# Fitting a minibinder to a Campylobacterales nuclease-like protein

Our target is a protein from Campylobacterales, annotated as containing a Phage-Barnase-EndoU-ColicinE5/D-RelE like nuclease 3 domain. The sequence we work with may be just one domain of it.

Here is the target: MVNVQVNVYYRIGSQLNNGASMEELTKEEICIFVEKSITDRQYNDELLFLLPSKTIQRVKETLYFDLNSYQGVISSHSVRHVKKRHPDDLLYICEILEIIQKFSKVQKSITKDQKTGATLVSLEFYKKYDNETVKLVKLKVHREKRLELKTIFIKD

And here is the starting minibinder, 69 residues long: DDDDDDDETAAEILAKVLRHFIRKARRVVERANGGKRLSFAEFLRRLIRRYPHRARLLGYFLGRLARRQ

Predicted structure:
Amino acid sequence: MVNVQVNVYYRIGSQLNNGASMEELTKEEICIFVEKSITDRQYNDELLFLLPSKTIQRVKETLYFDLNSYQGVISSHSVRHVKKRHPDDLLYICEILEIIQKFSKVQKSITKDQKTGATLVSLEFYKKYDNETVKLVKLKVHREKRLELKTIFIKD
Amino acid sequence: DDDDDDDETAAEILAKVLRHFIRKARRVVERANGGKRLSFAEFLRRLIRRYPHRARLLGYFLGRLARRQ
């Protein structure tokens, strides 16, 4: 039965395996990661999680990208980039899981890496909150099977 | 050396986020009100009504900070 979506997001545990487990990723855990990333520049870590099945389904239906083996990534570096470029909208990082499941629009963006010339594919998710539209940009890294936070901000 | 300017507490960062948002939001709310200046109380009521989700996010973070003290 797939009509009842289990609204559970699994954080990928440490590969050291001494405490590794599939844990439900919560909004609180993302917010804690954001706080650590912006208050300590020496904090260099990544939050890795399984993509929600709804995200995989809707992106495949809309953009024909198969994200089945991909993991979501929020890096402390990307959080600090958002703080620097879009400080007013920083707290919307906490809503990433809702945004990638409940977006009103998703589209592809293709750019070129200035240093390497490599093609960069990004997914742009849009979700309305009240009188604001959040734009979330995630970098699709095919070789490593990662969907990484690139930036997030309010689009007026 | 210049990177040392980024060592801020969570409270300082949230205060900056709040200040930036309020400044931006005041312009938007007053423009929607025909450009008329609003008292602080009237502004806050309209701010919360217009941006209930942002108000909840800010409340969530402020609550986290209060619980850690």
């Amino acid at each position: 039965m797939v009509n009842v979506q289990v609204n559970v997001y699994y954080r990928i545990g440490s590969q050291l395996n001494n405490g590794a487990s599939m844990e439900e990723l919560t909004k609180e855990e993302i917010c804690i990661f954001v706080e650590k990333s912006i208050t300590d520049r020496q904090y260099n870590d990544e939050l890795l999680f399984l993509l929600p099945s709804k995200t995989i389904q809707r992106v495949k239906e809309t953009l024909y990208f198969d994200l089945n083996s991909y993991q979501g990534v929020i890096s402390s570096h990307s959080v600090r980039h958002v703080k620097k470029r879009h400080p007013d909208d920083l707290l919307y990082i906490c809503e990433i899981l809702e945004i990638i499941q409940k977006f009103s629009k998703v589209q592809k963006s293709i750019t070129k890496d200035q240093k390497t010339g490599a093609t960069l594919v990004s997914l742009e998710f849009y979700k309305k909150y009240d009188n604001e539209t959040v734009k979330l940009v995630k970098l699709k890294v095919h070789r490593e099977k990662r969907l990484e936070l690139k930036t997030i901000f309010i689009k007026d | 050396d210049d990177d040392d300017d980024d060592d801020e507490t969570a409270a300082e960062i949230l205060a900056k986020v709040l200040r930036h948002f309020i400044r931006k939001a005041r312009r938007v709310v007053e423009r929607a009100n025909g450009g008329k200046r609003l008292s602080f109380a009237e502004f806050l009521r309209r701010l919360i009504r217009r941006y209930p989700h942002r108000a909840r996010l800010l409340g969530y973070f402020l609550g986290r900070l209060a619980r850690r003290q």

The site is mostly helical and rich in acids. One stretch of the target presents E28, C31, I32, E35 and I38. Another runs from the loop residues D88 and D89 into a helix carrying L91, Y92, C94 and E95, with Y129 and D130 on a strand nearby. The binder meets this surface mainly with helices 1 and 3.

All the structures and outcomes we will see are computed from modelled interfaces, with nothing measured. Each mutant is made from the best design so far, which we call the incumbent, and is compared with it.

## L57I

We begin with L57I, which is less likely to bind than the starting design, by the model. L57 sits on binder helix 3 and packs against the target's L91, Y92 and E95. With isoleucine there, the model cannot place the binder with confidence. The two side chains are equally large and similarly greasy, but isoleucine branches closer to the backbone, so shape probably matters here. We keep leucine.

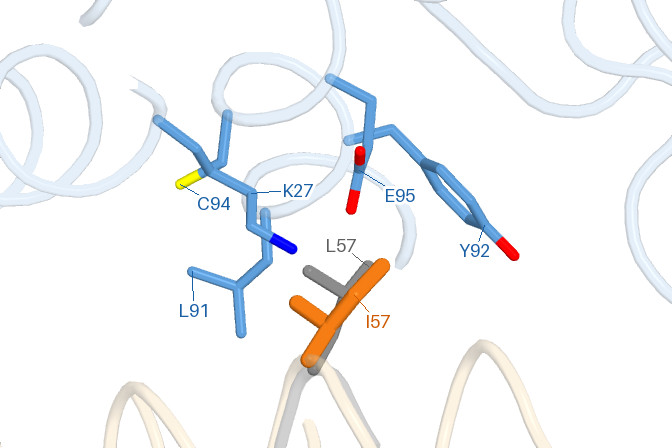
L57I beside the target's L91, Y92, C94 and E95, with the old side chain in gray, the new one in orange and target residues in blue. The close-ups each come from a single predicted structure, whose polar contacts are dashed; the text goes by what most predictions agree on, which may be fewer bonds.

## L65K

L65K comes out behind in the prediction. Farther along helix 3, L65 only grazes the target's E35. You might expect a lysine to pair with that acid, but the mutant has no reliable docked position. So light a contact does not explain the loss, and the starting design remains the incumbent.

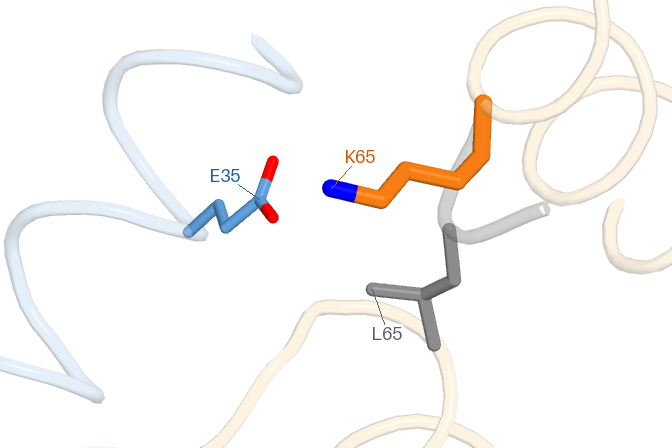
L65K near the target's E35.

## R64A

With R64A, the prediction is about level. R64, on helix 3, forms salt bridges with the target's E28 and E35 and rests on I32. Alanine gives up the bridges and packs against C31 and I32, while the binder's F61 and L65 settle onto E35. A few other contacts go, including binder L14 against target L91. Perhaps the new packing makes up for the lost charge pairs. With no clear gain, arginine stays.

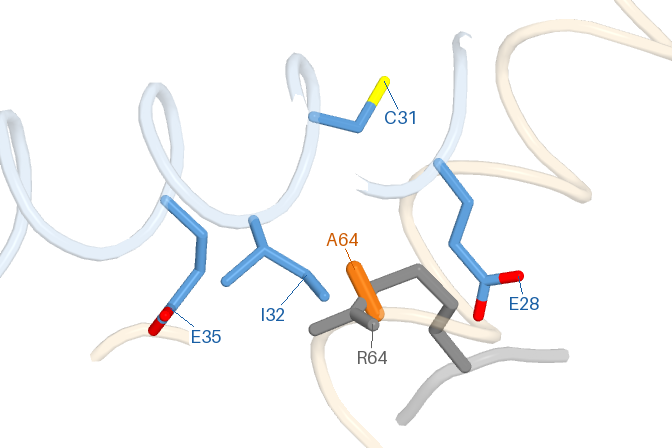
R64A among the target's E28, C31, I32 and E35.

## L58K

By the model, L58K is far less likely to bind. L58, on helix 3, lies against the target's L91, and once it becomes lysine no convincing complex emerges. The likely trouble is a charge placed where two hydrocarbon side chains met, since burying a charge is costly even on an acidic target. We set the mutant aside.

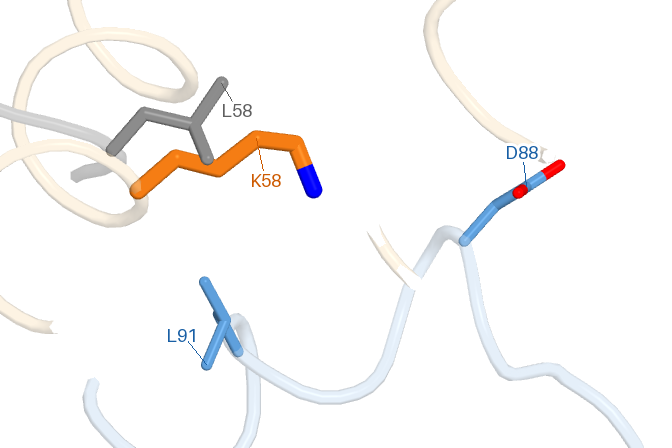
L58K with the target's D88 and L91.

## R54S

R54S comes out far ahead in the prediction. R54, early in helix 3, makes salt bridges with the target's D89 and E132 and a hydrogen bond to the backbone of D88. Serine trades these for a hydrogen bond to Y92, and the whole binder shifts.

On binder helix 1, A10 now packs against the target's T39, V17 against L90, and F21 against L91. In exchange, binder D6 leaves its packing on target R41, E8 loses its salt bridge to K83, and L14 comes off L91. A reasonable reading is that the long arginine held the binder in a poorer position, and the small serine lets helix 1 reach the hydrophobic patch. This mutant becomes the incumbent.

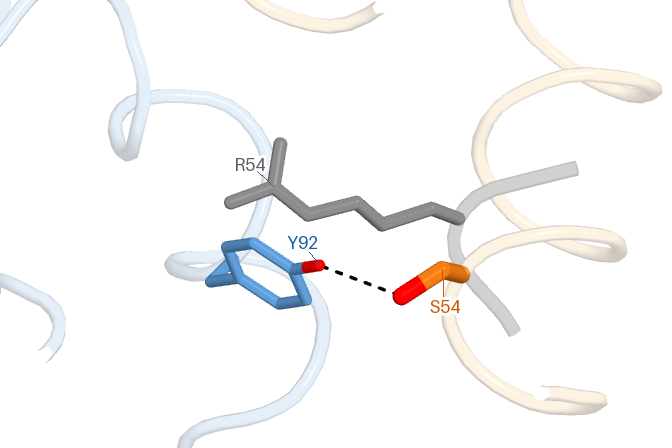
R54S beside the target's Y92, with the old binder laid onto the new pose.

## F40E

Now take F40E, which falls far behind the new incumbent in the prediction. F40 is on binder helix 2 and has no lasting contact with the target, yet the glutamate mutant cannot be docked with confidence. The effect may be indirect: if this position helps hold the binder's helices together, a charge could unsettle them. F40 stays.

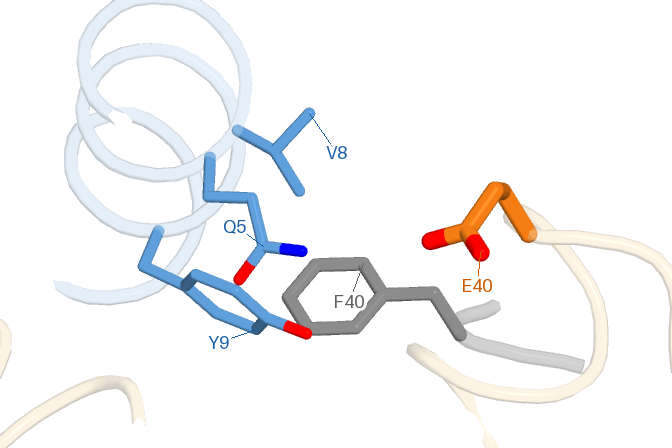
F40E, shown with the target's Q5, V8 and Y9.

## L62V

L62V is about as likely to bind as the incumbent, by the model. Neither leucine nor valine at this helix 3 position keeps in touch with the target. A somewhat smaller hydrophobic residue seems to be tolerated, but it offers no advantage and we do not carry it forward.

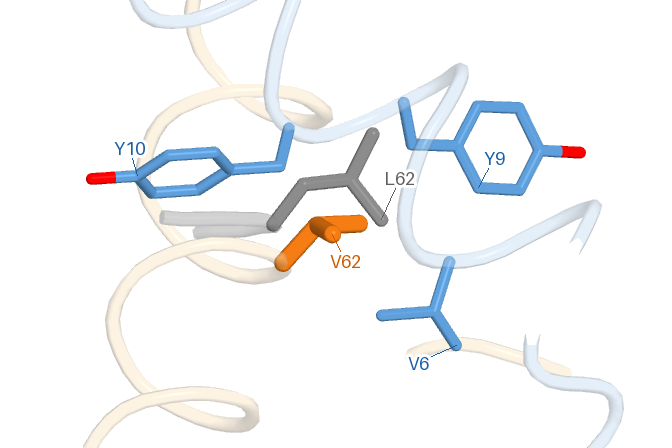
L62V, shown with the target's V6, Y9 and Y10.

## L14N

The model makes L14N far less likely to bind. In the incumbent, L14 on helix 1 just brushes the target's E35, and with asparagine the binder finds no dependable position. That contact is too slight to account for the result. Asparagine is polar and a poor helix former, so it may weaken helix 1 or its packing within the binder. We keep L14.

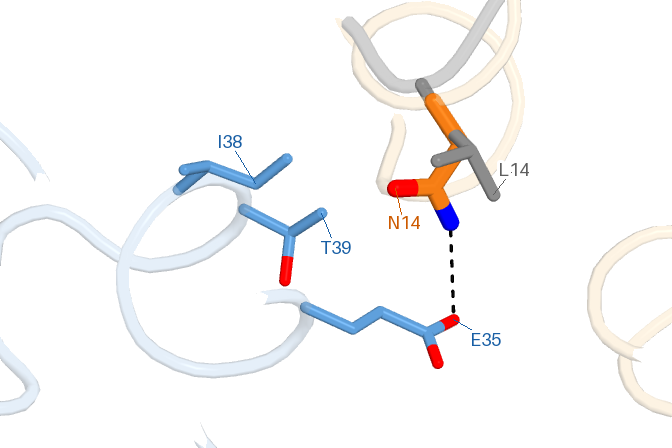
L14N near the target's E35, I38 and T39.

## H53F

H53F lands behind the incumbent in the prediction. H53, at the start of helix 3, packs against the target's Y129. Phenylalanine keeps that contact and also reaches E98 and K127. Elsewhere, binder R50 pairs with target D130 and L57 gains packing on L91, but binder R56 comes close to the like charge of K27, and D4 loses its salt bridge to R41.

Touching more of the target has not helped. Possibly a nonpolar ring suits these charged neighbours poorly, so histidine stays.

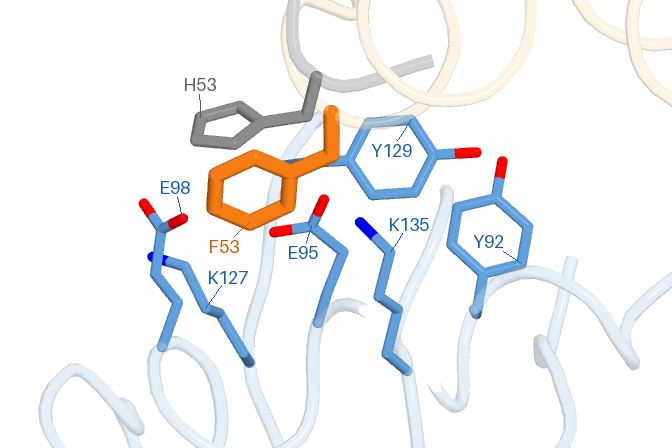
H53F among the target's E98, K127 and Y129.

## L57W

Back at position 57, L57W is much less likely to bind, by the model. In the incumbent's shifted position, the leucine packs against the target's Y92 and C94. Tryptophan leaves the model without a trustworthy complex, presumably because its broad ring cannot fit there. As with isoleucine, being hydrophobic is not enough, and leucine stays.

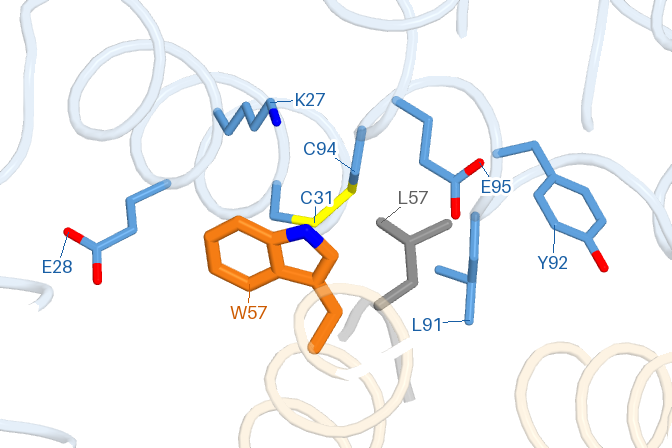
L57W with the target's L91, Y92, C94 and E95.

## R64H

R64H comes out far behind in the prediction. The incumbent's R64 packs against the target's E35 and forms a salt bridge with it. Histidine keeps the packing but offers a hydrogen bond in place of the bridge. Binder R56 again nears target K27, and the binder loses its D4 bridge to R41 and its Y51 packing on D130.

It is tempting to blame the missing charge, but recall that alanine was tolerated here before the binder shifted. The bridge may matter more in the new position, or histidine may simply fit badly. We cannot separate those readings, and we keep R64.

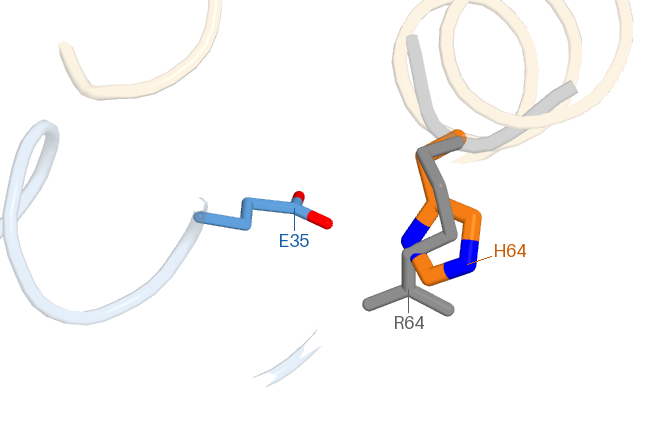
R64H beside the target's E35.

## F40I

For F40I, the prediction is essentially unchanged. Like phenylalanine, isoleucine on helix 2 makes no persistent contact with the target. Elsewhere, binder R31 gains a salt bridge to target D156 while D4 loses its bridge to R41. Taken with F40E, this suggests that the position needs a hydrophobic side chain, probably for the binder's own fold, though not necessarily a ring. The incumbent stands.

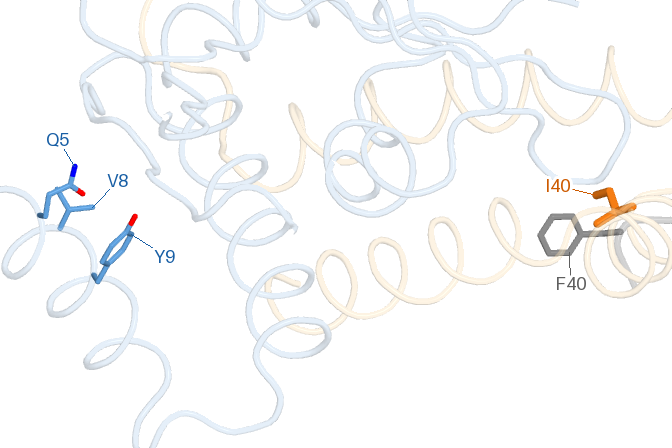
F40I, shown with the target's Q5, V8 and Y9.

## L57Q

L57Q trails the incumbent by a wide margin in the prediction. Glutamine hydrogen-bonds to the backbone of the target's L91 and lies against E95, but leucine's packing on Y92 and C94 is gone, as is the bridge from binder D4 to target R41. The hydrogen bond appears to be poor payment for a well-fitted nonpolar contact. We discard the mutant.

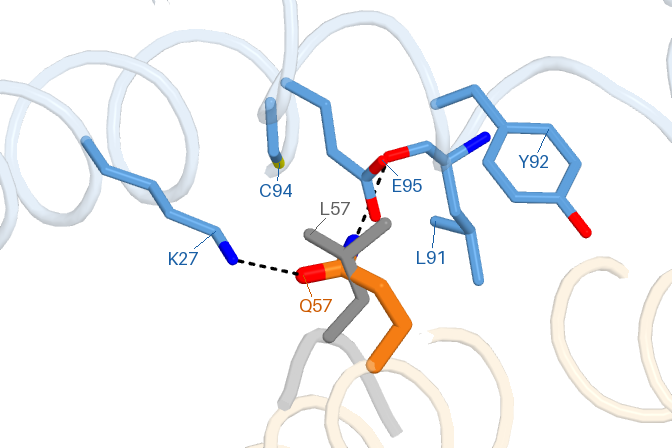
L57Q among the target's L91, Y92, C94 and E95.

## P52A

With P52A, the binder is far less likely to bind, by the model. P52 opens helix 3 and makes only glancing contact with the target's D130, and the alanine mutant has no well-defined placement. The contact tells us little. Proline restricts the backbone, so it may set the turn into helix 3, and we retain it.

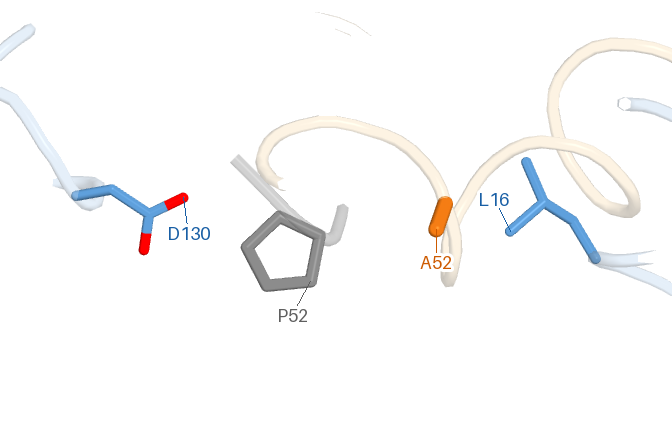
P52A with the target's L16 and D130, the mutant laid onto the earlier design's pose.

## G59P

The prediction puts G59P far behind. Neither glycine nor proline at this helix 3 position has a steady partner on the target. The interface does rearrange: binder R31 and R50 pair with target D156 and D130, and L57 gains L91, while H53 leaves Y129 and D4 leaves R41.

Within a helix, proline cannot donate the usual backbone hydrogen bond, so it probably distorts the segment carrying the binder's L57, Y60 and F61. Glycine stays.

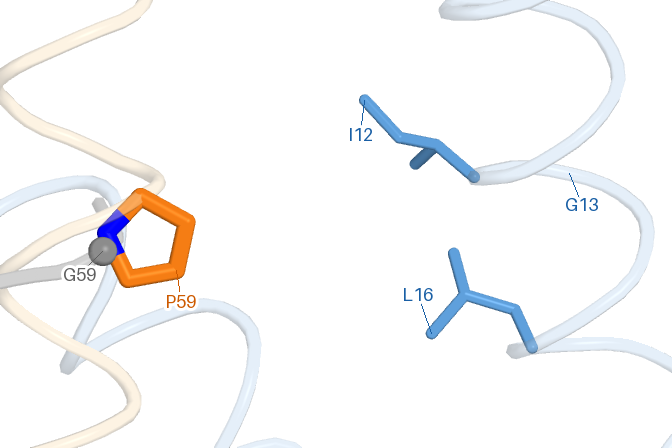
G59P, shown with the target's I12, G13 and L16.

## L57R

L57R is far less likely to bind, by the model. Replacing the leucine that rests on the target's Y92 and C94 leaves no credible docked arrangement, even though E95 is nearby as a possible partner for arginine. Together with the isoleucine, tryptophan and glutamine mutants, this points to a spot that selects for both shape and nonpolar character. Leucine remains.

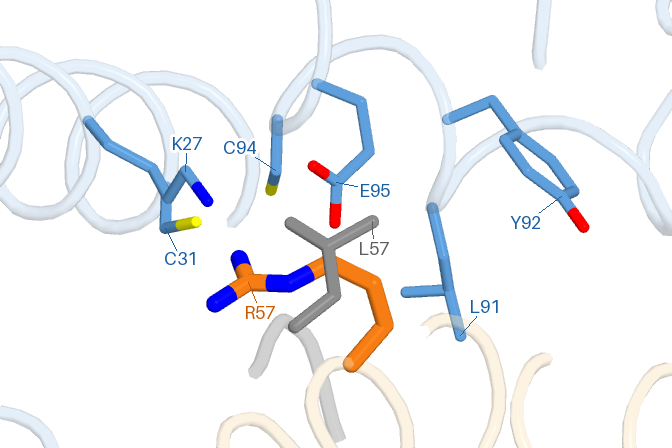
L57R with the target's Y92, C94 and E95.

## A10R

A10R comes out behind in the prediction. On helix 1, A10 packs against the target's T39. Arginine keeps that packing, adds a hydrogen bond to T39, and both touches D40 and forms a salt bridge with it. Meanwhile, binder R56 approaches target K27 and the D4 bridge to R41 disappears.

The local contacts look attractive and do not explain the outcome. Perhaps pinning down a long, flexible side chain costs more than these bonds return. We keep alanine.

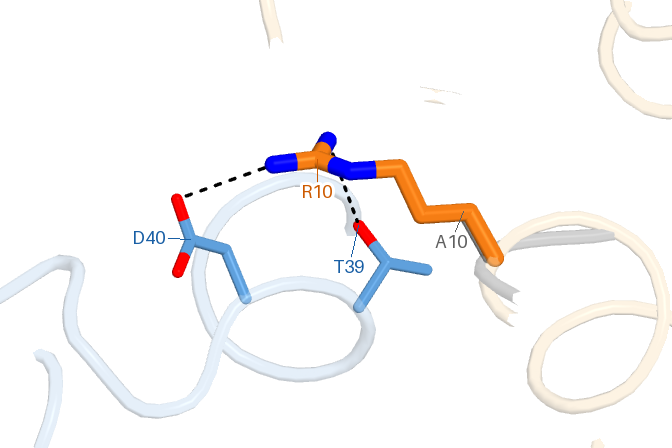
A10R beside the target's T39 and D40.

## H20A

By the model, H20A is more likely to bind than the incumbent. H20, on helix 1, packs against the target's P87 and D88 and hydrogen-bonds to D88. Alanine loses the hydrogen bond but still packs on both residues. Binder R31 gains a salt bridge to target D156, and D4 loses its bridge to R41.

We saw that same exchange of bridges with F40I, to no benefit, so it is unlikely to be the whole story. More plausibly, alanine sits comfortably against the target's loop and favors the helix. This mutant, which also carries R54S, is the new incumbent.

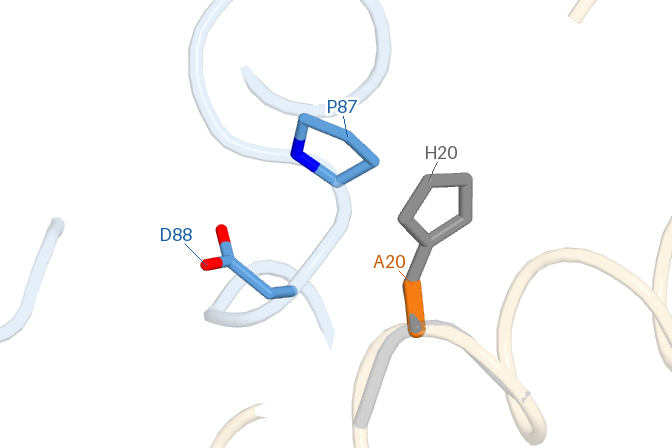
H20A against the target's P87 and D88.

## K24R

K24R finishes far behind in the prediction. K24, on helix 1, packs against the target's D88 and I154 and forms salt bridges with both D88 and D89. Arginine keeps the packing and the D89 bridge but loses the bridge to D88. Binder H53 gains contact with target E98, including a hydrogen bond, while S54 loses its packing on Y92.

The charge is the same, so geometry is the likely cause: lysine's compact tip may fit this pair of acids better than arginine's flat, wider one. Lysine stays.

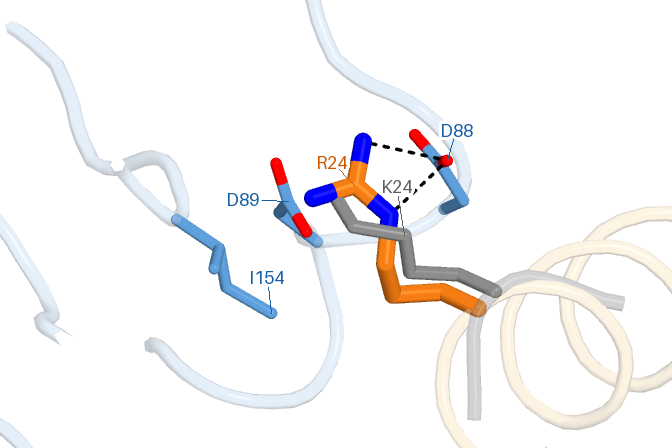
K24R with the target's D88, D89 and I154.

## What this target wants

The best design overall carries R54S and H20A. It comes out far ahead of the starting design in the prediction, and its modelled interface is a confident one.

Here is its sequence: DDDDDDDETAAEILAKVLRAFIRKARRVVERANGGKRLSFAEFLRRLIRRYPHSARLLGYFLGRLARRQ

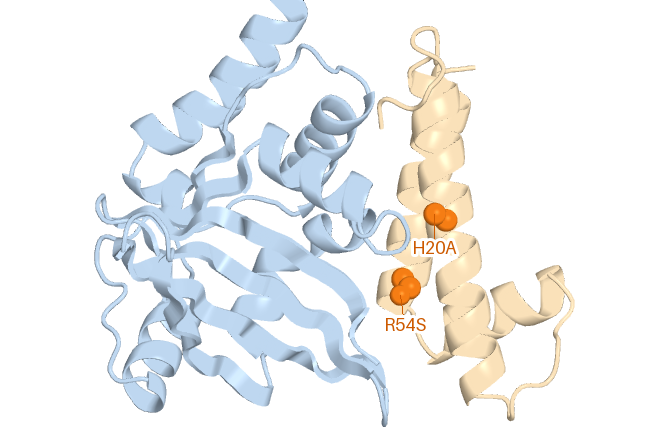
The whole final complex, with the target in pale blue, the binder in pale orange and the side chains that differ from the start as orange spheres.

The predictions favor a hydrophobic centre. The binder's V17, F21, L57 and F61 cover the target's L90, L91, Y92 and C94, with Y60 against E28 and C31, and I13 against I38 and T39. Of these, only position 57 was mutated, and leucine beat every alternative tried.

Around that centre, the predictions favor small side chains: serine at binder position 54, hydrogen-bonding to the target's Y92 and Y129, alanine at 20 against P87 and D88, and alanine at 10 against T39. At the rim, they favor positive charges that fit the target's acids, especially lysine at 24 for D88 and D89. Binder R27 also pairs with D88, R31 with D156, and R64 and R68 with E35.

Residues with little direct contact matter too. The model favors keeping the binder's L14, P52 and L65, and a hydrophobic residue at 40. It disfavors lysine at 58, phenylalanine at 53, histidine at 64 and proline in the middle of helix 3. Above all, avoid adding polar contacts for their own sake: both predicted gains here come from giving some up for a smaller side chain.